# Fitting an antibody to the helices of TusA

How can a binder cover nonpolar side chains without stranding the charges beside them? That is the problem at this site on the sulfur carrier protein TusA from Vibrio cholerae serotype O1, where phenylalanines, methionines and prolines lie among arginines and aspartates. All structures and binding effects here are predicted by computation, and none has been measured.

Target sequence: MTFNPNIATHTLEAEGLRCPEPVMMVRKTIRTMLDGEVLLVTADDPSTTRDIPSFCRFMDHQLLGAQIDQLPYQYLIKKGLA

Starting antibody Fv: VH: QVQLVQSGAEVKKPGASVKVSCKASGYTSSTAFAHWVRQAPGQGLEWMGRIMDGSGNTKYAPRLQDRVTMTRDTSTSTVYMELSSLRSEDTAVYYCAREQFIFSGIEMYWGQGTTVTVSS VL: DVVMTQSPLSLPVTLGQPASISCKSSQSLVFFPNLNALNWFQQRPGQSPRRLIYEAFPRDSGVPDRFSGSGSGTDFTLKISRVEAEDVGVYYCMQDIDGIGTFGQGTRLEIK

A model of the two together, with the target as the first chain:
């Protein structure tokens, strides 16, 4: 699966935020989106490498891809049905 | 404080169906999975399936998929599990559980269990 | 189908001593780098189950820190650093890598 941030129709800048704020902002942003829309999240808190994939899994959103090899981290999230 | 309250014990004959309810009270987030797990007397736990409260999307254990249906009523914060074509081996305690995403983690809440007895 | 195998099935332990329970999966449970879809549950006599650990090592809220999880891929361990009387019960691992859950057969912990 190619990491392609250009498919995102929404963006969230979460650099500088620390647990639990990045995942809270992801949750808030996803509430404003239509089902199936894609969010690009940019973050630098190491906790996001667990918190964001876990959030997607437990809330039935699809994590399309992630770049976590270097800062800033990037996550592509497709909103599931609400 | 979140509490899950399940419907009362049921006695059924083989071939019948049973529908067990599980109502959440207290603070609830409507966006997490609810699970059903059963336990036959003297046996281990068996996962039956899950339902996403928001979407109603379900996944069922393959052994049960032809006989189990899970639904929800978001207006009452209640999930349901219906098991059809009951057999004596379906005699068990049926538990519901709900996951709730909180700030720094994930919590799971359990109902008290519902005893279903299937006897001829 | 994913098969979950626990050992030992029966675990007599002296109060205050450590306990260790193994769980093996027939398939890898990795769903993201360093994240595994492996859960641990406790069921005390006569009670509903209680989740102790999700994703191999984070504890659910209210779970004492004497419980710890470890492992990755196919091999997982639950440890109790100092067994207390209230720890008597049956312990289950459970995988849910693809959203369909499978419990291990359980490990009965008893005080000897």
């Amino acid at each position: 699966m190619t990491f392609n941030p250009n498919i995102a129709t929404h963006t969230l800048e979460a650099e500088g935020l620390r647990c639990p704020e990045p995942v809270m902002m992801v949750r808030k942003t996803i509430r404003t989106m239509l089902d199936g829309e894609v969010l690009l999240v940019t973050a630098d808190d190491p906790s996001t490498t667990r918190d964001i994939p876990s959030f997607c899994r437990f809330m039935d959103h699809q994590l399309l891809g992630a770049q976590i090899d270097q800062l800033p981290y990037q996550y592509l999230i497709k909103k599931g049905l609400a | 404080q979140v509490q899950l309250v399940q419907s009362g014990a049921e006695v059924k004959k083989p071939g019948a169906s049973v529908k067990v309810s599980c109502k959440a009270s207290g603070y609830t987030s409507s966006t997490a999975f609810a699970h059903w797990v059963r336990q036959a007397p003297g046996q281990g736990l068996e996962w039956m399936g899950r339902i996403m409260d928001g979407s109603g999307n379900t996944k069922y254990a393959p052994r049960l998929q032809d006989r189990v249906t899970m639904t929800r009523d978001t207006s009452t914060s209640t999930v349901y599990m219906e098991l059809s074509s009951l057999r004596s081996e379906d005699t068990a305690v049926y538990y519901c559980a709900r996951e709730q995403f909180i700030f720094s983690g994930i919590e799971m809440y359990w109902g008290q269990g519902t005893t279903v007895t299937v006897s001829s | 189908d994913v098969v979950m195998t626990q050992s030992p099935l029966s675990l007599p332990v002296t109060l205050g001593q450590p306990a260790s329970i193994s769980c093996k999966s027939s398939q890898s449970l990795v769903f993201f780098p360093n994240l595994n879809a492996l859960n641990w549950f406790q069921q005390r006599p006569g009670q509903s189950p209680r989740r102790l650990i999700y994703e191999a090592f984070p504890r659910d809220s209210g779970v004492p820190d004497r419980f710890s999880g470890s492992g990755s891929g196919t091999d997982f361990t639950l440890k109790i650093s100092r067994v207390e009387a209230e720890d008597v019960g049956v312990y289950y691992c459970m995988q849910d890598i693809d959203g369909i859950g499978t419990f291990g057969q359980g490990t009965r912990l008893e005080i000897k």

H: and L: mark the antibody's heavy and light chains, each numbered sequentially, and unprefixed residues belong to TusA. Each variant is made from and compared with the running best, initially the starting design. Its mutations carry forward only if it takes that place.

## Across the heavy and light loops

H:T31 touches M59, H:F103 covers P20 and M24, L:L35 lies against R50 and P53, and L:D96 holds R57 by a salt bridge and a backbone hydrogen bond. What follows from H:T31V, H:F103Y, L:L35Y and L:D96E?

Computed binding goes down sharply. H:Y103 and L:Y35 hydrogen-bond to R27 and R57 respectively, and H:V31 reaches F58. However, L:Y35 leaves R50 and L:E96 loses the backbone bond, so the light chain's fit may be disturbed.

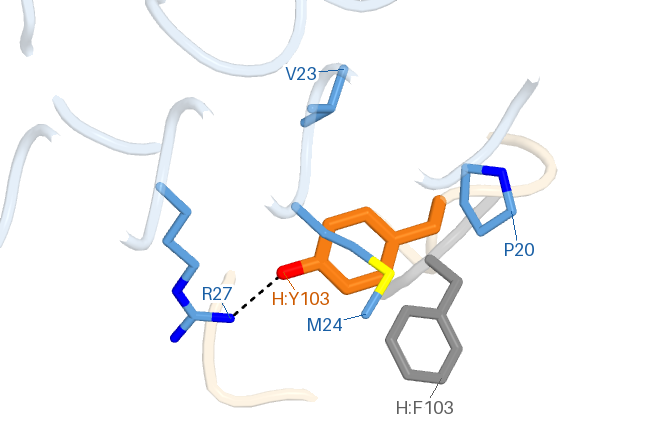
H:F103Y beside P20, V23, M24 and R27, with the old side chain gray, the new one orange and target residues blue. Each close-up shows one of several predicted models, with close polar atoms joined by dashes; the description keeps to bonds found in a majority of the models.

What about H:N57M, H:F101H, L:F31Y and L:P58D? H:N57 grazes D60 and L81, H:F101 rests on V23 and F55, L:F31 meets R57, and L:P58 meets R50.

The result is a large drop in computed binding. H:M57 reaches L81, L:Y31 stays on R57, and L:D58 pairs with R50 while L:E55 loses that salt bridge. H:H101 bonds to R27 and touches F58 but leaves V23 and F55, suggesting that a polar ring suits this nonpolar patch poorly.

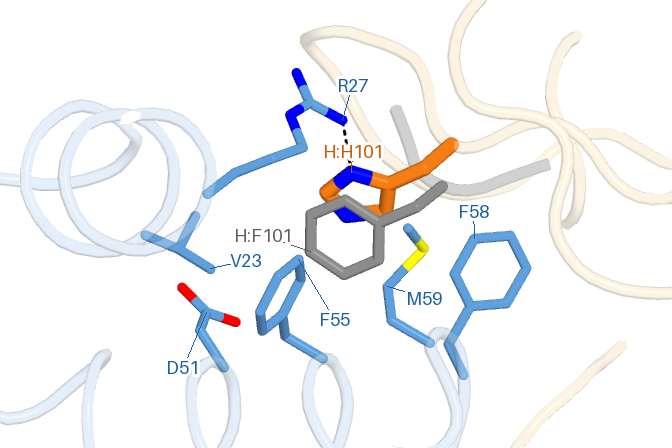
H:F101H among V23, R27, F55 and F58.

H:F33 covers F58 and D60, H:M52 touches M59 and D60, H:F103 lies on P20 and M24, and L:F57 skims R50. How do H:F33A, H:M52I, H:F103K and L:F57S fare?

Together they send computed binding down. H:A33 scarcely reaches F58, H:I52 keeps only D60, and H:K103 keeps only P20. The lost nonpolar contact may outweigh a new salt bridge between H:R50 and D60.

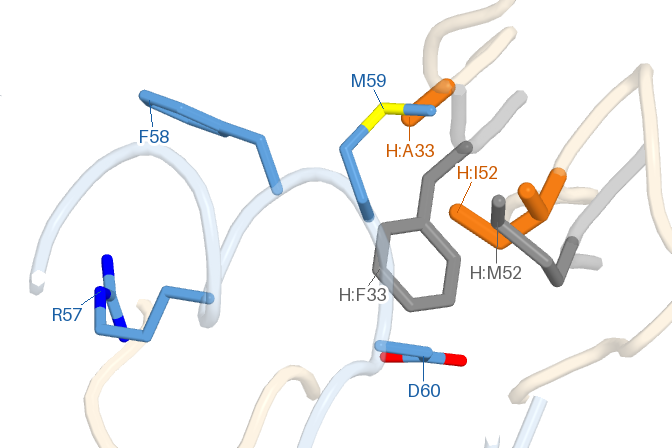
H:M52I and H:F33A near F58, M59 and D60.

## The V23–F55 patch and the light-chain rim

What happens with H:F101L, L:F31Q, L:P58D and L:I97Y? H:F101 contacts V23 and F55, L:F31 leans on R57, L:P58 touches R50, and L:I97 has a backbone hydrogen bond with R57.

Computed binding falls steeply. The model finds no dependable arrangement for this complex, so contacts cannot explain the loss.

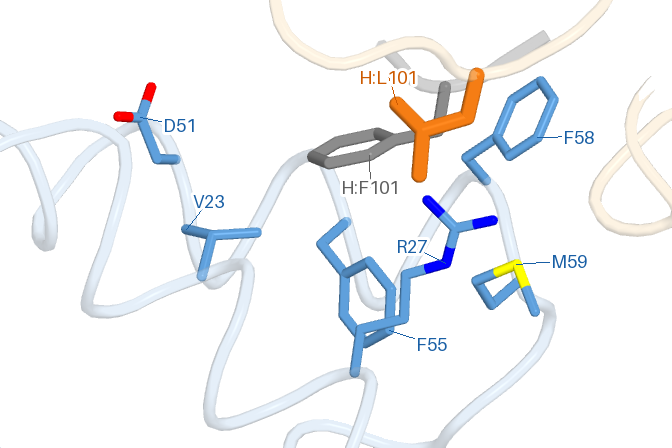
H:F101L with V23, R27, F55 and F58.

H:M52 sits on M59 and D60, H:F101 on V23 and F55, and L:F32 on P53, L63, A66 and I68, while L:E55 bonds to R50 and S54. What do H:M52E, H:F101V, L:F32Y and L:E55N do?

They take computed binding far down, and the antibody's placement is too uncertain to read. An acid near D60, a smaller side chain at F55 and a missing charge opposite R50 are all plausible costs.

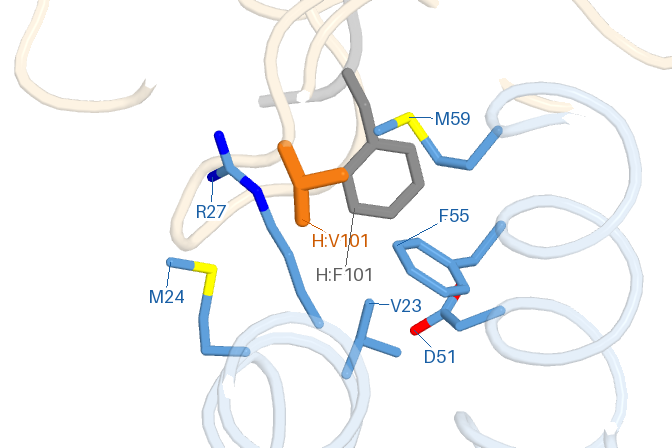
H:F101V with V23, M24, R27 and F55.

L:P58 rests against R50. What does L:P58I do alone?

Computed binding holds about level. Isoleucine also lies on R50, and H:F101 picks up M59. This rim position apparently has no special need for proline's ring.

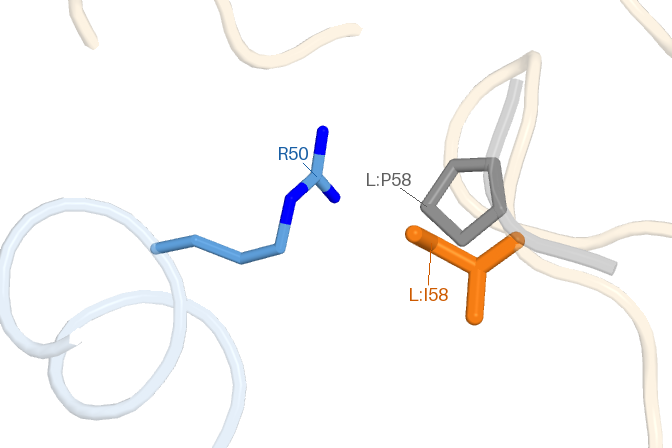
L:P58I next to R50.

How does the combination of H:M52Y, H:G54W, H:F101L and L:I97D perform? Beforehand, H:M52 touches M59 and D60, H:G54 grazes A82, H:F101 meets V23 and F55, and L:I97 has its backbone bond with R57.

There is little change in computed binding. H:Y52 keeps D60, H:W54 covers F58 and M59, H:L101 touches R27, F55 and F58, and L:D97 makes no lasting contact. The tryptophan's added surface may offset losses elsewhere.

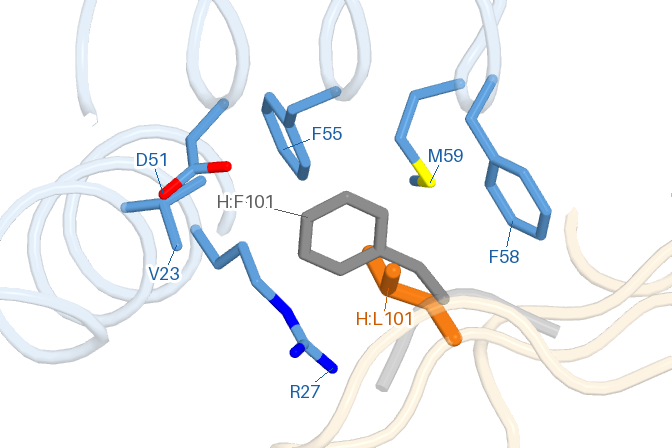
H:F101L amid V23, R27, F55, F58 and M59.

## The heavy chain at F58, D60 and R27

The ring of H:F33 lies against both F58 and the acidic D60. What is the effect of H:F33N?

Computed binding goes up, making this variant the running best. Asparagine still touches F58 and hydrogen-bonds to its backbone, while H:R50 forms a salt bridge with D60. A compact polar side chain probably suits this charged edge better than a ring, and it preserves the F58 contact that alanine nearly lost.

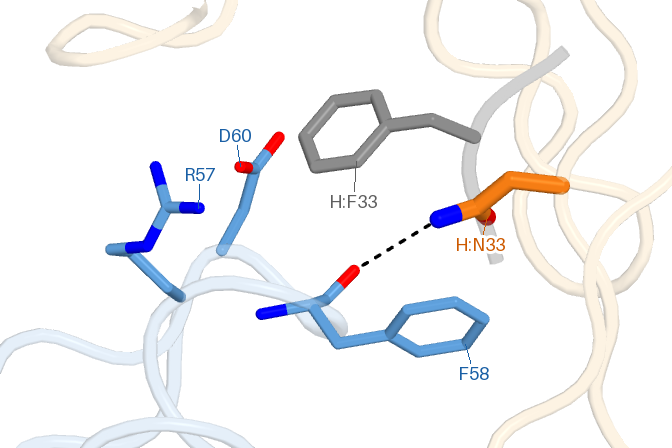
H:F33N beside R57, F58 and D60.

H:R50 now pairs with D60, and H:F101 contacts V23, S54, F55 and F58. Where do H:R50N and H:F101L lead?

Down goes computed binding. H:N50 lets go of D60, although H:K59 supplies a replacement salt bridge, and H:L101 retains only F55 and F58. Leucine's reduced coverage is a plausible cause, but the pair does not isolate it.

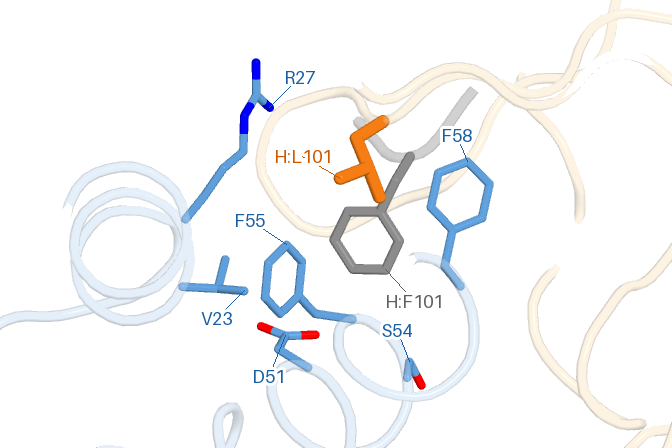
H:F101L facing V23, S54, F55 and F58.

What comes of H:T31D with L:P58I? H:T31 hydrogen-bonds to R27 and touches M59, while L:P58 lies on R50.

Computed binding rises, and both mutations join H:F33N in the running best. H:D31 forms a salt bridge with R27 and keeps M59, though L:I58 only brushes R50 and H:N33 loses its backbone bond. Since L:P58I alone was neutral earlier, the new charge pair is the likelier source of the gain.

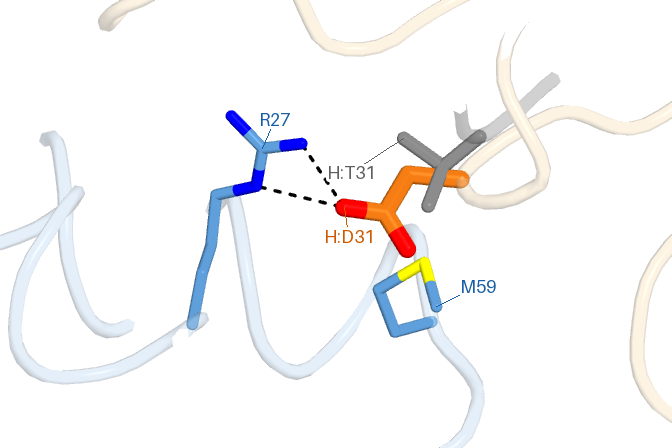
H:T31D with R27 and M59.

## The flanks at P53 and P20

L:F32 nestles among P53, L63, A66 and I68, whereas L:I97 now hardly reaches R57. How do L:F32Y and L:I97W affect the design?

They bring computed binding down. L:Y32 keeps P53 and L63 but loses A66 and I68, and L:W97 remains marginal. The added hydroxyl may be unwelcome on this nonpolar surface.

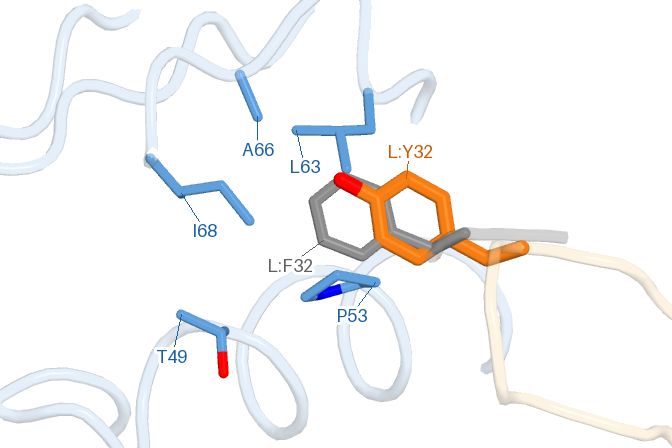
L:F32Y among P53, L63, A66 and I68.

On the other flank, H:F103 covers P20 and M24. Does H:F103W change anything?

Computed binding stays about the same. Tryptophan holds P20 but not M24, while H:S29 gains a hydrogen bond to R27 and H:S104 meets D51. A larger ring seems to offer no net benefit here.

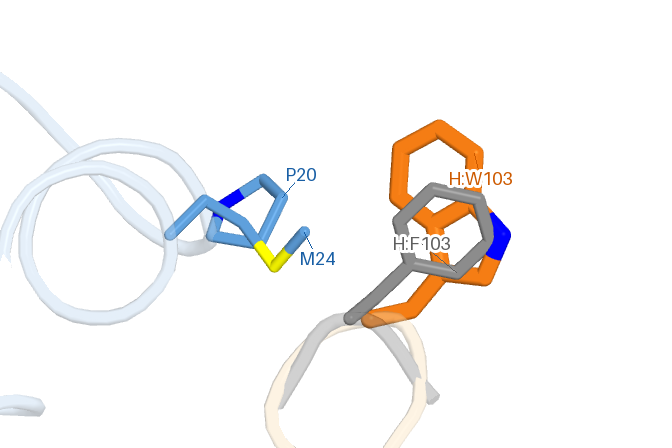
H:F103W beside P20 and M24.

What results from L:F32W and L:E55Y? L:F32 contacts P53, L63, A66 and I68, and L:E55 has a salt bridge with R50 and a hydrogen bond to S54.

With this pair, computed binding goes down. L:W32 misses I68, and L:Y55 keeps the S54 bond but cannot balance the charge of R50. Either a poorer ring fit or the missing salt bridge could be responsible.

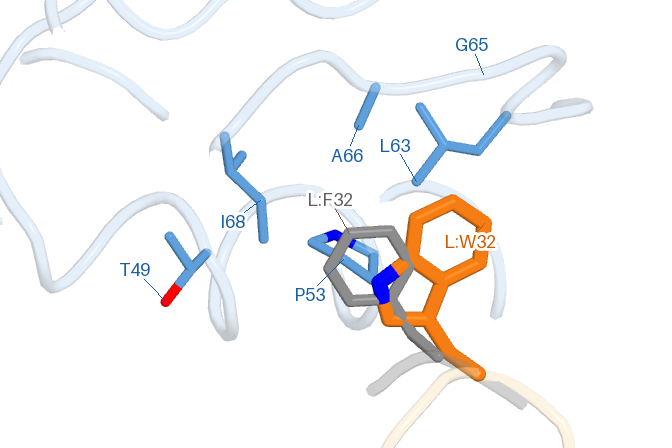
L:F32W near P53, L63, A66 and I68.

H:S104 touches P20, H:Q100 and L:A37 merely graze F58 and R57 respectively, and L:F57 has no regular partner. What happens with H:Q100I, H:S104R, L:A37E and L:F57Q?

Computed binding drops, even though L:E37 gains a salt bridge with R57. H:R104 stays on P20, while H:F103 shifts from P20 to V23 and R27, and H:D31 loses M59. The bulky arginine may unsettle its loop, and it adds positive charge near an arginine-rich surface.

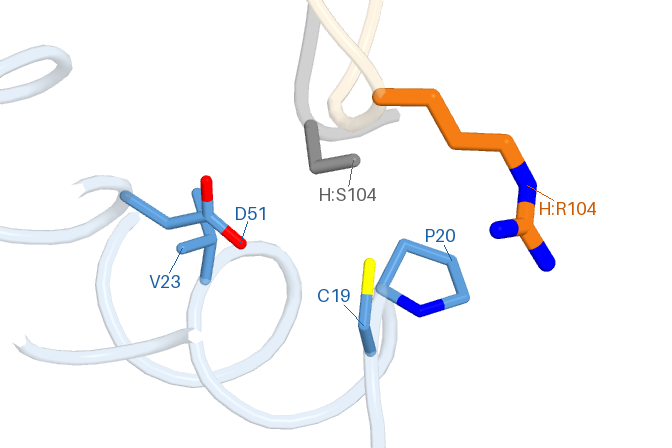
H:S104R with C19, P20, V23 and D51.

L:L35 lies across R50 and P53. How does L:L35D fare?

This mutation moves computed binding down. Aspartate keeps touching R50 and forms a salt bridge with it, but gives up P53. An exposed charge pair probably cannot repay the lost nonpolar contact and the cost of stripping water from a carboxylate.

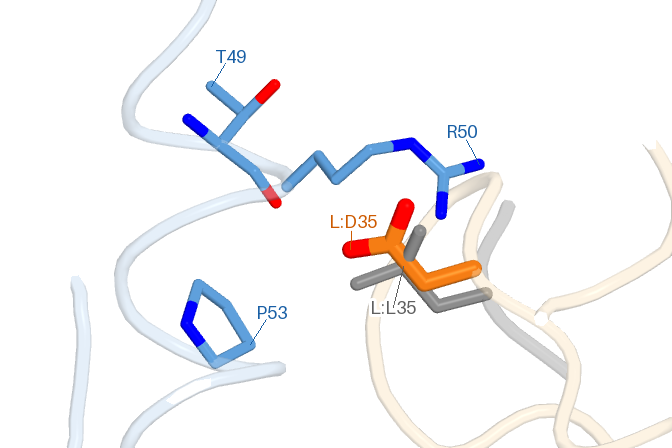
L:L35D beside T49, R50 and P53.

## The second and third heavy-chain loops

What do H:M52I, H:Q100E, H:I102D and H:F103E do together? H:M52 contacts M59 and D60, H:Q100 skims F58, H:I102 has no lasting contact, and H:F103 covers P20 and M24.

Computed binding goes up slightly, and all four enter the running best. H:I52 and H:E103 keep their predecessors' partners, H:E100 still skims F58, and H:D102 just reaches R27. H:N57 also gains a hydrogen bond to D60. The acids form no salt bridges, but may complement the site's positive charge from a distance. No single mutation can take the credit.

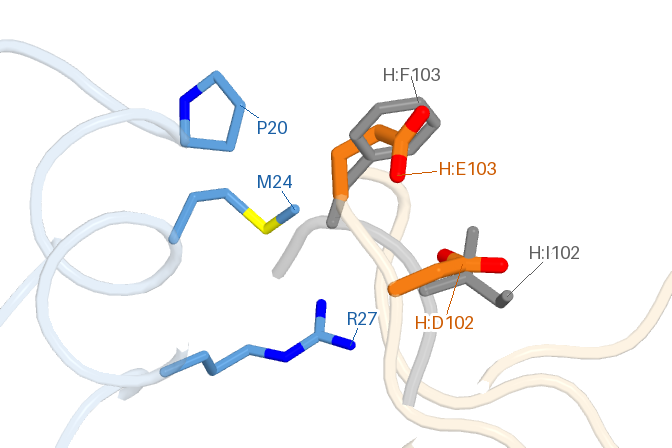
H:F103E and H:I102D near P20, M24 and R27.

H:R50 pairs with D60, and H:D102 brushes R27. What follows from H:R50N and H:D102E?

Computed binding is essentially unchanged, so neither is kept. H:N50 leaves D60, H:K59 again takes over, and H:E102 grazes M24. The partner for D60 appears replaceable, which points toward H:F101L as the cost when it accompanied H:R50N.

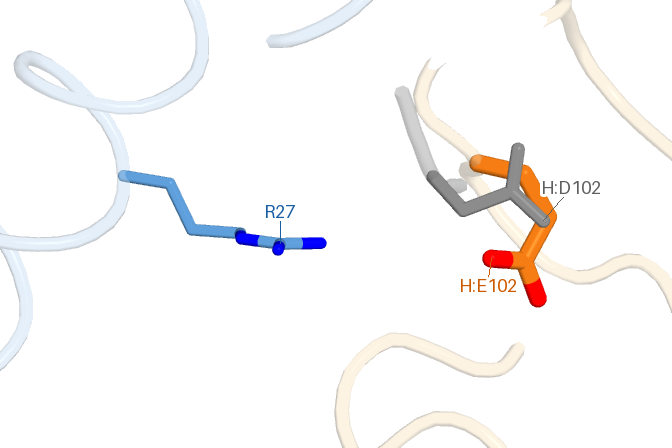
H:D102E beside R27.

## The whole interface

The best design overall carries H:T31D, H:F33N, H:M52I, H:Q100E, H:I102D, H:F103E and L:P58I, and its computed binding is far above that of the start.

Final sequences: VH: QVQLVQSGAEVKKPGASVKVSCKASGYTSSDANAHWVRQAPGQGLEWMGRIIDGSGNTKYAPRLQDRVTMTRDTSTSTVYMELSSLRSEDTAVYYCAREEFDESGIEMYWGQGTTVTVSS VL: DVVMTQSPLSLPVTLGQPASISCKSSQSLVFFPNLNALNWFQQRPGQSPRRLIYEAFIRDSGVPDRFSGSGSGTDFTLKISRVEAEDVGVYYCMQDIDGIGTFGQGTRLEIK

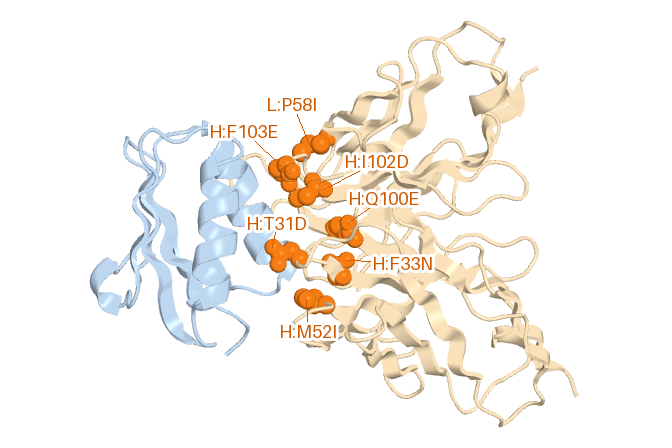
The final complex, with TusA pale blue, the antibody pale orange and side chains that differ from the start as orange spheres.

The predictions favor nonpolar contact at three positions: phenylalanine at H:101 against V23, F55 and F58, phenylalanine at L:32 among P53, L63, A66 and I68, and leucine at L:35 across R50 and P53. The case for both rings rests on combined mutations, and leucine at H:101 is tolerated in one variant with added bulk nearby.

Around these, they favor acids facing arginines, with H:D31 at R27 and R31, L:E55 at R50, and L:D96 at R57. They also favor a small polar asparagine at H:33 beside F58, with a basic partner available for D60. H:103 and L:58 are more permissive.

The changes to avoid are those that shrink coverage of the nonpolar patches or break the light chain's existing bonds to arginine. A new salt bridge alone does not ensure higher computed binding, especially when nonpolar contact is surrendered to make it.